Reshaping a nanobody against a bacterial L,D-transpeptidase domain

The starting design was a 119-residue nanobody set against a bacterial L,D-TPase catalytic domain-containing protein. All structures and binding outcomes here were computed, not measured.

Target: MVVHLSEQKAYFYKGKRLVGESTVSTGKPGFSTPPGRYHVISKDRNHVSSEFGDYVDDYGNIVRSNVDARKDPQPRGTRFDGARMPYCMHFNGGYAMHEGYVPRYAASHGCIRVPKGMAQHFFDASPEGMPVIVRE

Starting nanobody: QVQLVESGGGLVQAGGSLRLSCTASGRTFSNYDMAWFRQAPGKEREFLATVDWSTGSTYYMDSVKGRFTISRDKGKNTVYLQMDSLKPEDTAVYYCTADAVLSPNRVYWGQGTQVTVSS

A model of the two together, with the target as the first chain:
Amino acid sequence: MVVHLSEQKAYFYKGKRLVGESTVSTGKPGFSTPPGRYHVISKDRNHVSSEFGDYVDDYGNIVRSNVDARKDPQPRGTRFDGARMPYCMHFNGGYAMHEGYVPRYAASHGCIRVPKGMAQHFFDASPEGMPVIVRE
Amino acid sequence: QVQLVESGGGLVQAGGSLRLSCTASGRTFSNYDMAWFRQAPGKEREFLATVDWSTGSTYYMDSVKGRFTISRDKGKNTVYLQMDSLKPEDTAVYYCTADAVLSPNRVYWGQGTQVTVSS
């Protein structure tokens, strides 16, 4: 798989043959997705973030929305409810590719967002160890 | 739920200026990106500008850079788009969005406000 940061597109190859392409949304300025040659390290179809999510009360009401659990103090009487990141594939430490909102520009916190539908196709077609190339 | 309501659209002559507002109701926007899009009849929706709610950092598409200014007022939970030197090509429905950057499927859209630039 080849991700072009300047185009905000990903190209999926089987050998030399292009078999899929999608718009993507990569890391925004200040949180850029690093260029390099990587591989699929791990896969999680129904990934739930341990770092990003909401603090919710016992009734399920959101008390603090859209938090980073490492930085944002947890209010008394709340629990952490992790953000859902379907079809998640890690390729470089904490950097992953997963389903998310793709607004036609680099908008993420570093991960590669893939549109609904295509995220599943890429996930199902990508074994662990498959090359992930991120370039300008 | 977050609701976004755009206002300030209307009819303006070419070369004129207009300021759009997008007021949010619900929760605070920590770690959100706010953005403006537009869609002209028969065309795809076009991204224009974004502002990081927390830092105030902005980014503009080349087509509007120098003419449009995105800003926010945290006290009023409002995002603005100041549009100067308007052209007939700027005629479109303008939408604001709120993207919960840390929750990748959480995005909110306004209903849109019409801007018409006469020659």
């Amino acid at each position: 798989m080849v991700v072009h940061l300047s185009e905000q597109k990903a190209y999926f190859y089987k050998g030399k043959r292009l078999v899929g392409e999608s718009t993507v949304s990569t890391g925004k300025p200040g949180f850029s997705t690093p260029p390099g040659r990587y591989h699929v390290i791990s896969k999680d179809r129904n990934h739930v973030s341990s770092e990003f999510g909401d603090y919710v009360d016992d009734y399920g009401n959101i008390v603090r929305s859209n938090v980073d659990a490492r930085k944002d103090p947890q209010p008394r009487g709340t629990r952490f409810d992790g953000a859902r990141m379907p079809y998640c594939m890690h390729f470089n430490g904490g950097y992953a590719m997963h389903e998310g909102y793709v607004p036609r520009y680099a908008a993420s916190h570093g991960c590669i967002r893939v549109p609904k539908g295509m995220a599943q196709h890429f996930f199902d077609a990508s074994p662990e160890g498959m090359p992930v190339i991120v370039r300008e | 739920q977050v609701q976004l309501v755009e206002s300030g659209g209307g009819l303006v002559q070419a070369g004129g200026s207009l300021r759009l507002s997008c007021t949010a109701s619900g929760r605070t926007f920590s770690n959100y990106d706010m953005a403006w899009f537009r869609q002209a009849p028969g065309k795809e929706r076009e991204f224009l500008a974004t502002v990081d709610w927390s830092t105030g950092s902005t980014y503009y598409m080349d087509s509007v850079k120098g003419r449009f200014t995105i800003s926010r007022d945290k006290g009023k939970n409002t995002v603005y788009l100041q549009m100067d030197s308007l052209k007939p090509e700027d005629t479109a429905v303008y939408y604001c969005t709120a993207d919960a950057v840390l929750s990748p499927n959480r995005v909110y859209w306004g209903q849109g406000t019409q801007v018409t630039v006469s020659s």

Numbering runs sequentially along each chain, not by an antibody scheme. The binder's CDR3 loop lay across the site, its Asp99 and Arg106 forming salt bridges with target Arg113 and Asp54. CDR1 met target Ser65, Asn66 and Lys28, while framework aromatics rested against target Tyr101 and Tyr105.

Round 1 tried Y32F+D33Y+S103N. Binder Tyr32 had leaned on target Asn66, Asp33 had paired with target Lys28, and Ser103 had grazed target Asn66 and Ala83. With these changes, predicted affinity fell sharply. The variant could not be placed reliably, perhaps partly because a salt bridge was gone.

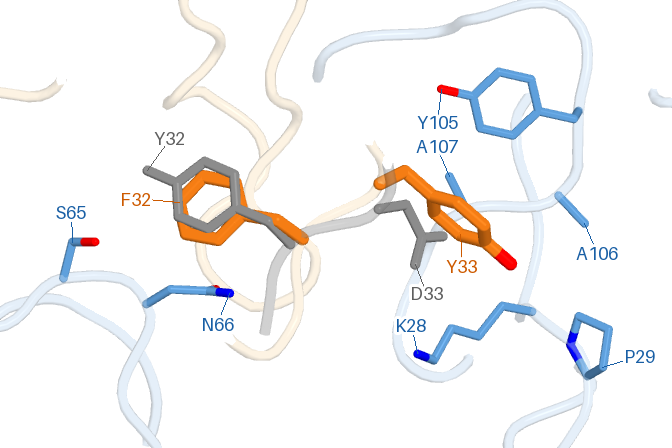
D33Y and Y32F near target Lys28, Ser65 and Asn66, with old side chains gray, new ones orange and target residues blue. Dashes in these pictures mark polar contacts in a single prediction; only those that persist from model to model count as bonds in the text.

Round 2 made W53F+L102Y+S103L in the starting design. Binder Trp53 had no lasting contact and Ser103 very little, while Leu102 lay against target Phe52, Asn66 and His109. The variant was predicted to be a stronger binder and became the current lead. Tyr102 kept those neighbours, reached target Val67 and Asp68, and hydrogen-bonded through its backbone to Asn66. Leu103 covered target Gly53, Asn66 and Ala83, while Phe53 found no steady partner. Fuller CDR3 packing probably helped, though no change was isolated.

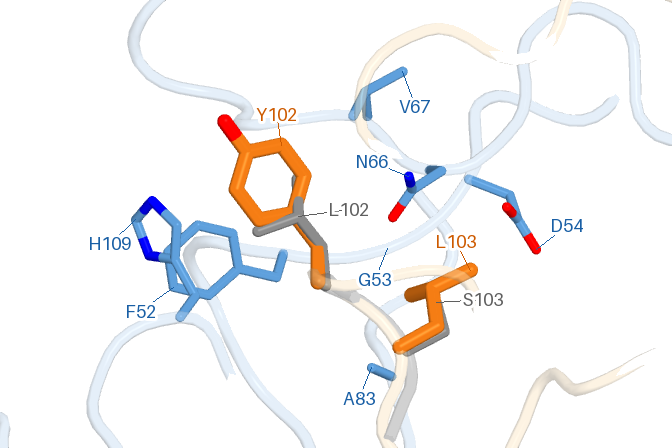
L102Y and S103L beside target Phe52, Gly53, Asn66, Val67 and Ala83.

Round 3 brought D99T+V101S+R106Y. Binder Asp99 and Arg106 held their salt bridges, and Val101 nestled against target Lys28, Ser108 and His109. Modelled engagement faded badly, and no dependable pose emerged. Losing both charge pairs along with nonpolar packing was a plausible cause.

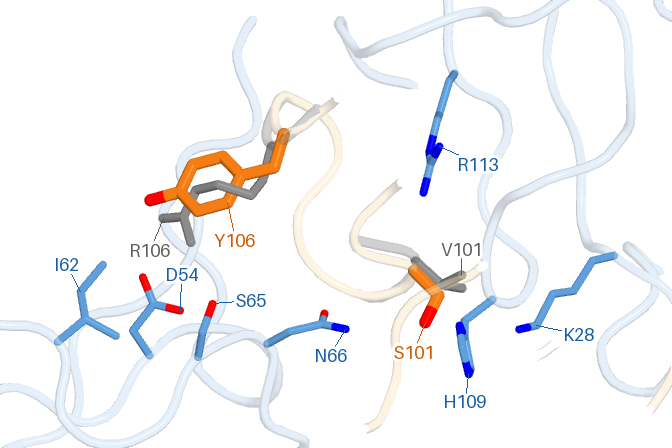
V101S and R106Y with target Lys28, Asp54, Ser65 and His109.

Round 4 tested R27Q+A35V+N105V. Binder Arg27 lay along target Ile62 and Ser65, Ala35 just reached target Tyr105, and Asn105 skimmed the area around target Glu99. The variant showed poorer predicted binding. Val35 now pressed against target Tyr105, but Gln27 and Val105 made only glancing contact, so the gain may not have repaid the loss of arginine's reach.

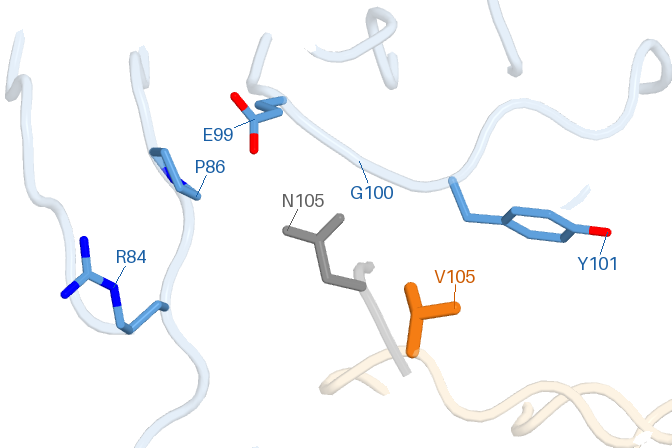
N105V near target Glu99, Gly100 and Tyr101.

Round 5 combined D52M+Y102Q+N105V. Binder Asp52 had paired with target Lys28, Tyr102 had covered the patch around target Phe52, and Asn105 was loosely engaged. When these entered the current lead, computed binding was greatly weakened. No trustworthy pose remained, possibly reflecting the loss of both a charge and an aromatic face.

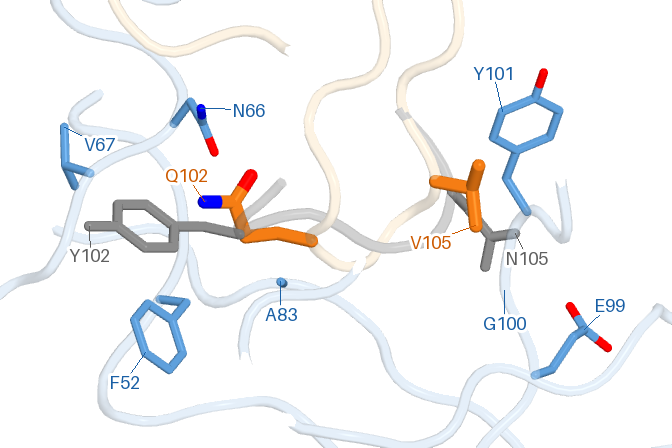
Y102Q and N105V laid onto the earlier design's pose, beside target Phe52, Asn66 and Glu99.

Round 6 made V107F alone, where the valine had rested on target Tyr101. Predicted affinity fell. Phe107 reached target Pro103 as well, and binder Trp109 gained a hydrogen bond to target Tyr101, while Asp99 lost its contact with that ring. These contacts did not clearly explain the decline.

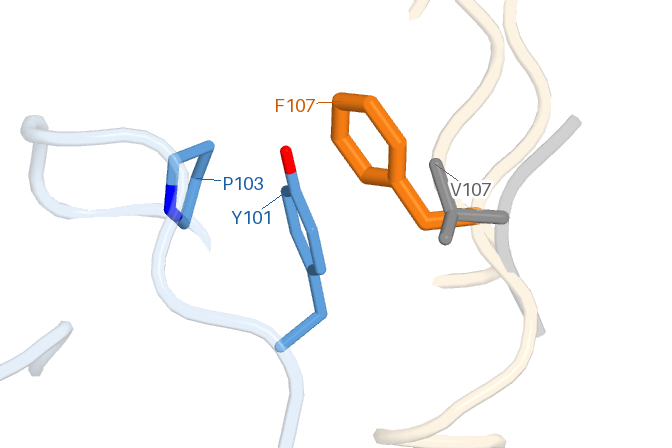
V107F beside target Tyr101 and Pro103.

Round 7 tried L103N, replacing the leucine over target Gly53, Asn66 and Ala83. This was a stronger binder in the prediction and became the current lead. Asn103 stayed against target Ala83 and hydrogen-bonded to Asn66 through both side chain and backbone, while binder Asn105 regained a bond to target Glu99. An amide seemed to suit this polar spot.

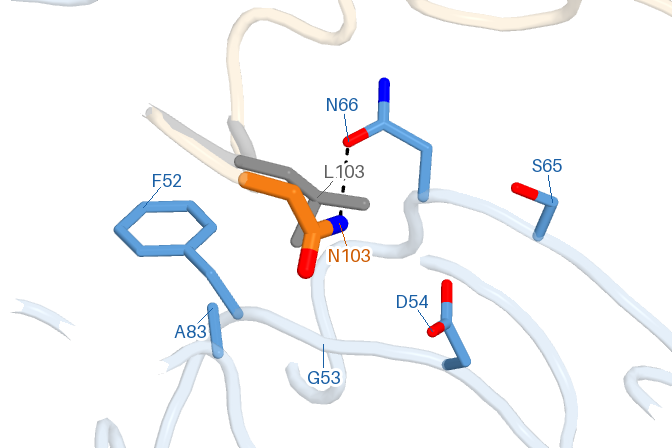
L103N with target Gly53, Asn66 and Ala83.

Round 8 introduced R27Y+D99Y+R106A. Both binder arginines had hydrogen-bonded to target Ser65, and Asp99 and Arg106 had paired with target Arg113 and Asp54. Predicted engagement dropped steeply, with no settled placement. As in round 3, leaving those target charges unpartnered was a likely contributor.

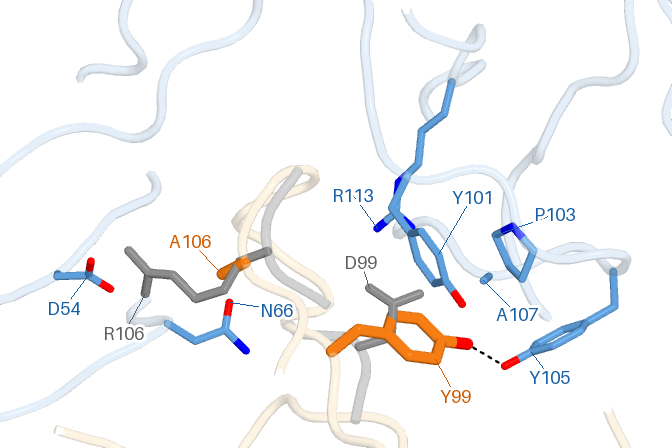
D99Y and R106A near target Asp54, Tyr101 and Arg113.

Round 9 tested A100G, at an alanine that only brushed target Asn66 and Arg113. The variant showed poorer computed binding. Gly100 made a backbone hydrogen bond to target Arg113, but binder Asn31 and Asn103 each lost a bond to target Asn66. Glycine may have loosened the loop.

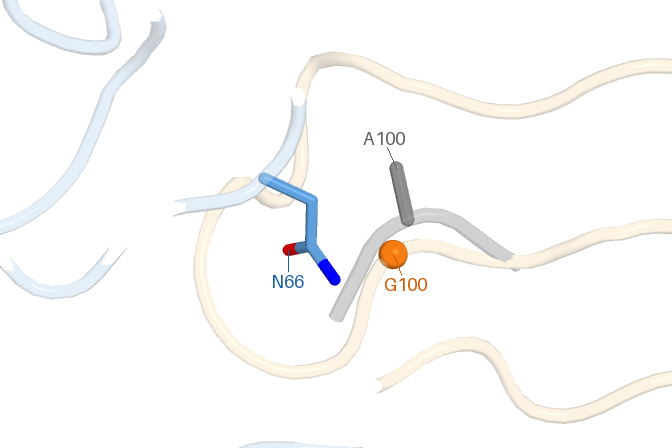
A100G beside target Asn66.

Round 10 made R27L+D99V+Y102M. Binder Arg27 had bonded to target Ser65, Asp99 had paired with target Arg113, and Tyr102 had spanned the target's Phe52 patch. Modelled binding was severely weakened, leaving no convincing pose. The aliphatic replacements presumably could supply neither the polar bonds nor the ring's breadth.

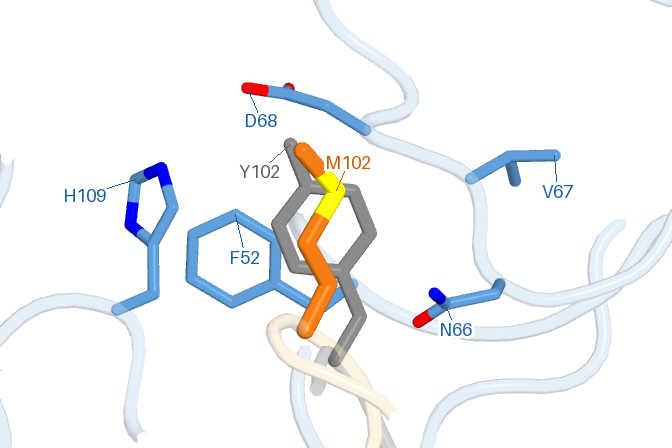
Y102M among target Phe52, Asn66, Val67, Asp68 and His109.

Round 11 brought S30N+P104M+N105Q. Binder Ser30 had skirted target Ser65 and Asn66, Pro104 had sat against target Met85 and His98, and Asn105 had bonded to target Glu99. With these in place, predicted affinity fell. Asn30 stayed peripheral, Met104 traded target Met85 for Arg113, and Gln105 lost the hydrogen bond. Rigid proline and the shorter amide probably fitted this stretch better.

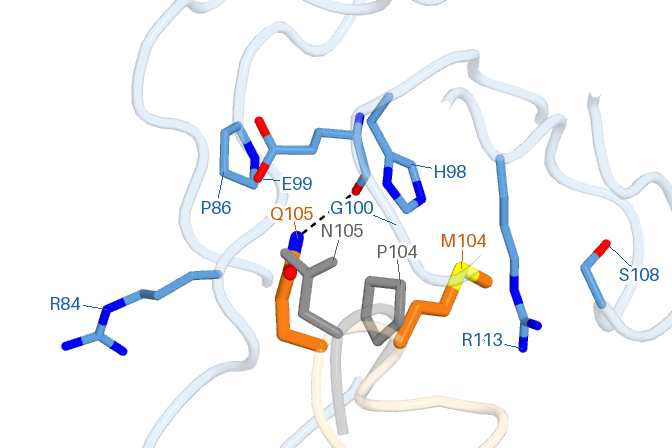
P104M and N105Q near target His98, Glu99 and Arg113.

Round 12 combined A100G+V101I+R106K. Binder Ala100 made little contact, Val101 fitted against target Ser108 and His109, and Arg106 held target Asp54 and Ser65. The result was predicted to be a far weaker binder, and its placement was uncertain. Since charge and hydrophobic character were largely preserved, side-chain shape or loop flexibility may have mattered.

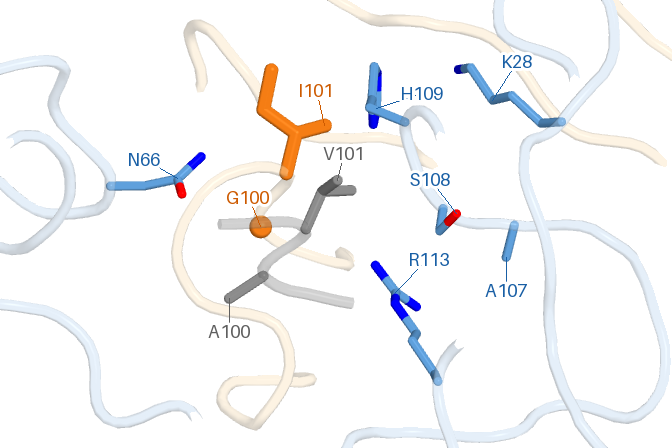
V101I and A100G with target Asn66, Ser108, His109 and Arg113.

Round 13 tried T55G+N103L+V107F. Binder Thr55, in CDR2, had no steady partner, Asn103 bonded to target Asn66, and Val107 touched target Tyr101. Predicted engagement intensified greatly, making this the current lead. Leu103 covered target Gly53, Asp54, Asn66 and Ala83, and Phe107 spanned target Tyr101 and Pro103. Binder Asp33 gained a bond to target His109, while Asp52 lost its salt bridge.

This sequence differed from the round 6 variant only by T55G, so the glycine made the difference in that setting. Gly55 had no steady target contact, suggesting an indirect effect, perhaps through the shape of CDR2.

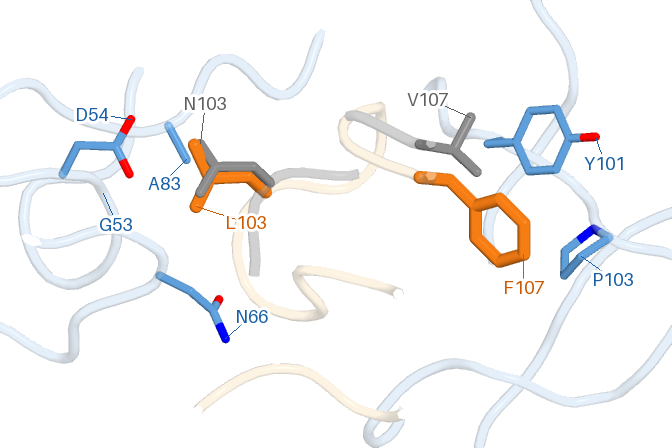
N103L and V107F beside target Gly53, Asn66, Ala83, Tyr101 and Pro103.

Round 14 tested A35G+Y59L+N105H. Binder Ala35 grazed target Tyr105, Tyr59 leaned on target Pro29, and Asn105 bonded to target Glu99 and the Tyr101 backbone. The variant showed poorer predicted binding. Gly35 lost contact, Leu59 shifted to target Tyr105, and His105 kept the Glu99 bond but not the backbone one. Any of these could have contributed.

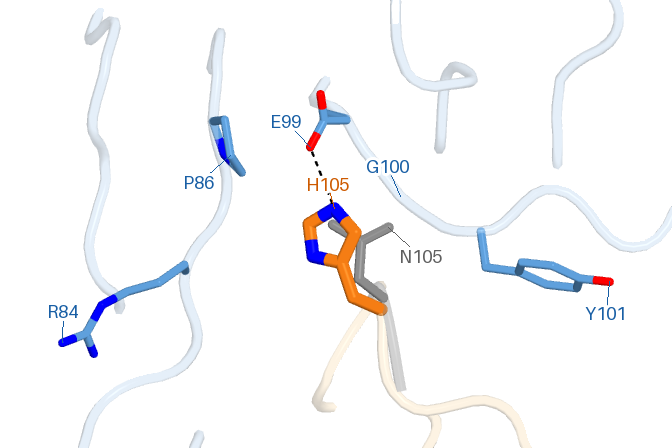
N105H near target Pro86, Glu99, Gly100 and Tyr101.

Round 15 made Y32Q, where the tyrosine had lain across target Ser65 and Asn66 and hydrogen-bonded to the serine. Introduced into the current lead, it weakened computed binding. Gln32 scarcely reached target Ser65, suggesting that polarity alone could not replace the ring.

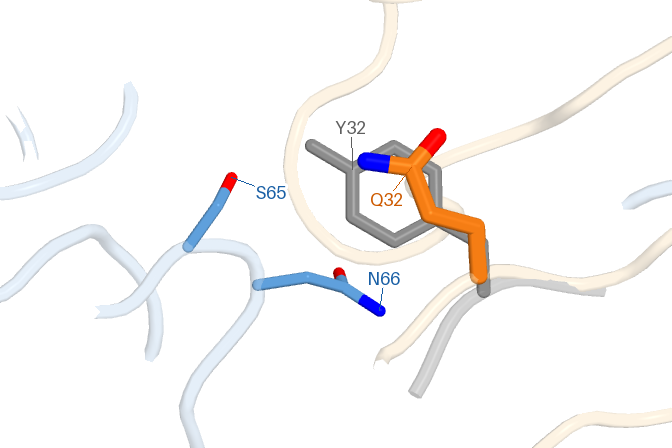
Y32Q beside target Ser65 and Asn66.

The best design came from round 13. It carried W53F+T55G+L102Y+S103L+V107F and was predicted to bind far better than the start, with a confidently modelled interface.

Final nanobody: QVQLVESGGGLVQAGGSLRLSCTASGRTFSNYDMAWFRQAPGKEREFLATVDFSGGSTYYMDSVKGRFTISRDKGKNTVYLQMDSLKPEDTAVYYCTADAVYLPNRFYWGQGTQVTVSS

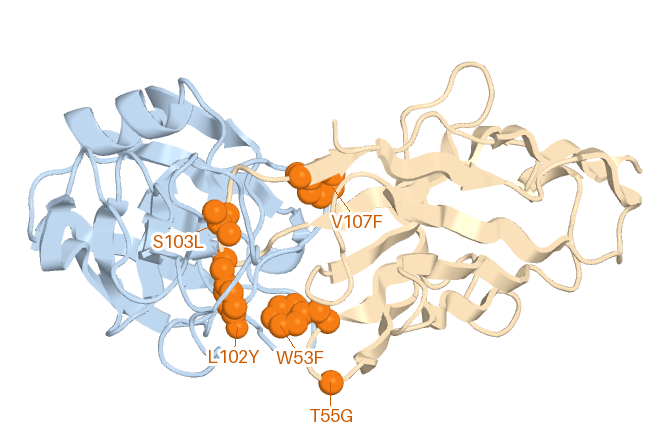
The final complex, with the target pale blue, the binder pale orange and side chains that differ from the start as orange spheres.

For this target, the predictions favored a CDR3 with Asp99 and Arg106 facing target Arg113 and Asp54. Between them, they favored alanine at 100, compact valine at 101, a broad tyrosine at 102, proline at 104 and asparagine at 105 to meet target Glu99. Outside that loop, they favored binder Tyr32 over target Ser65 and Asn66, and Asp33 beside target Lys28. Most of these preferences came from grouped changes and remain tentative.

Other positions need their context. Asparagine beat leucine at binder position 103 but was never tried alongside Gly55, and Phe107 appeared in an improved design only with that glycine. The predictions argued against glycine at 100, glutamine at 32, and combinations that disturb the salt-bridging residues, which featured in every steep decline.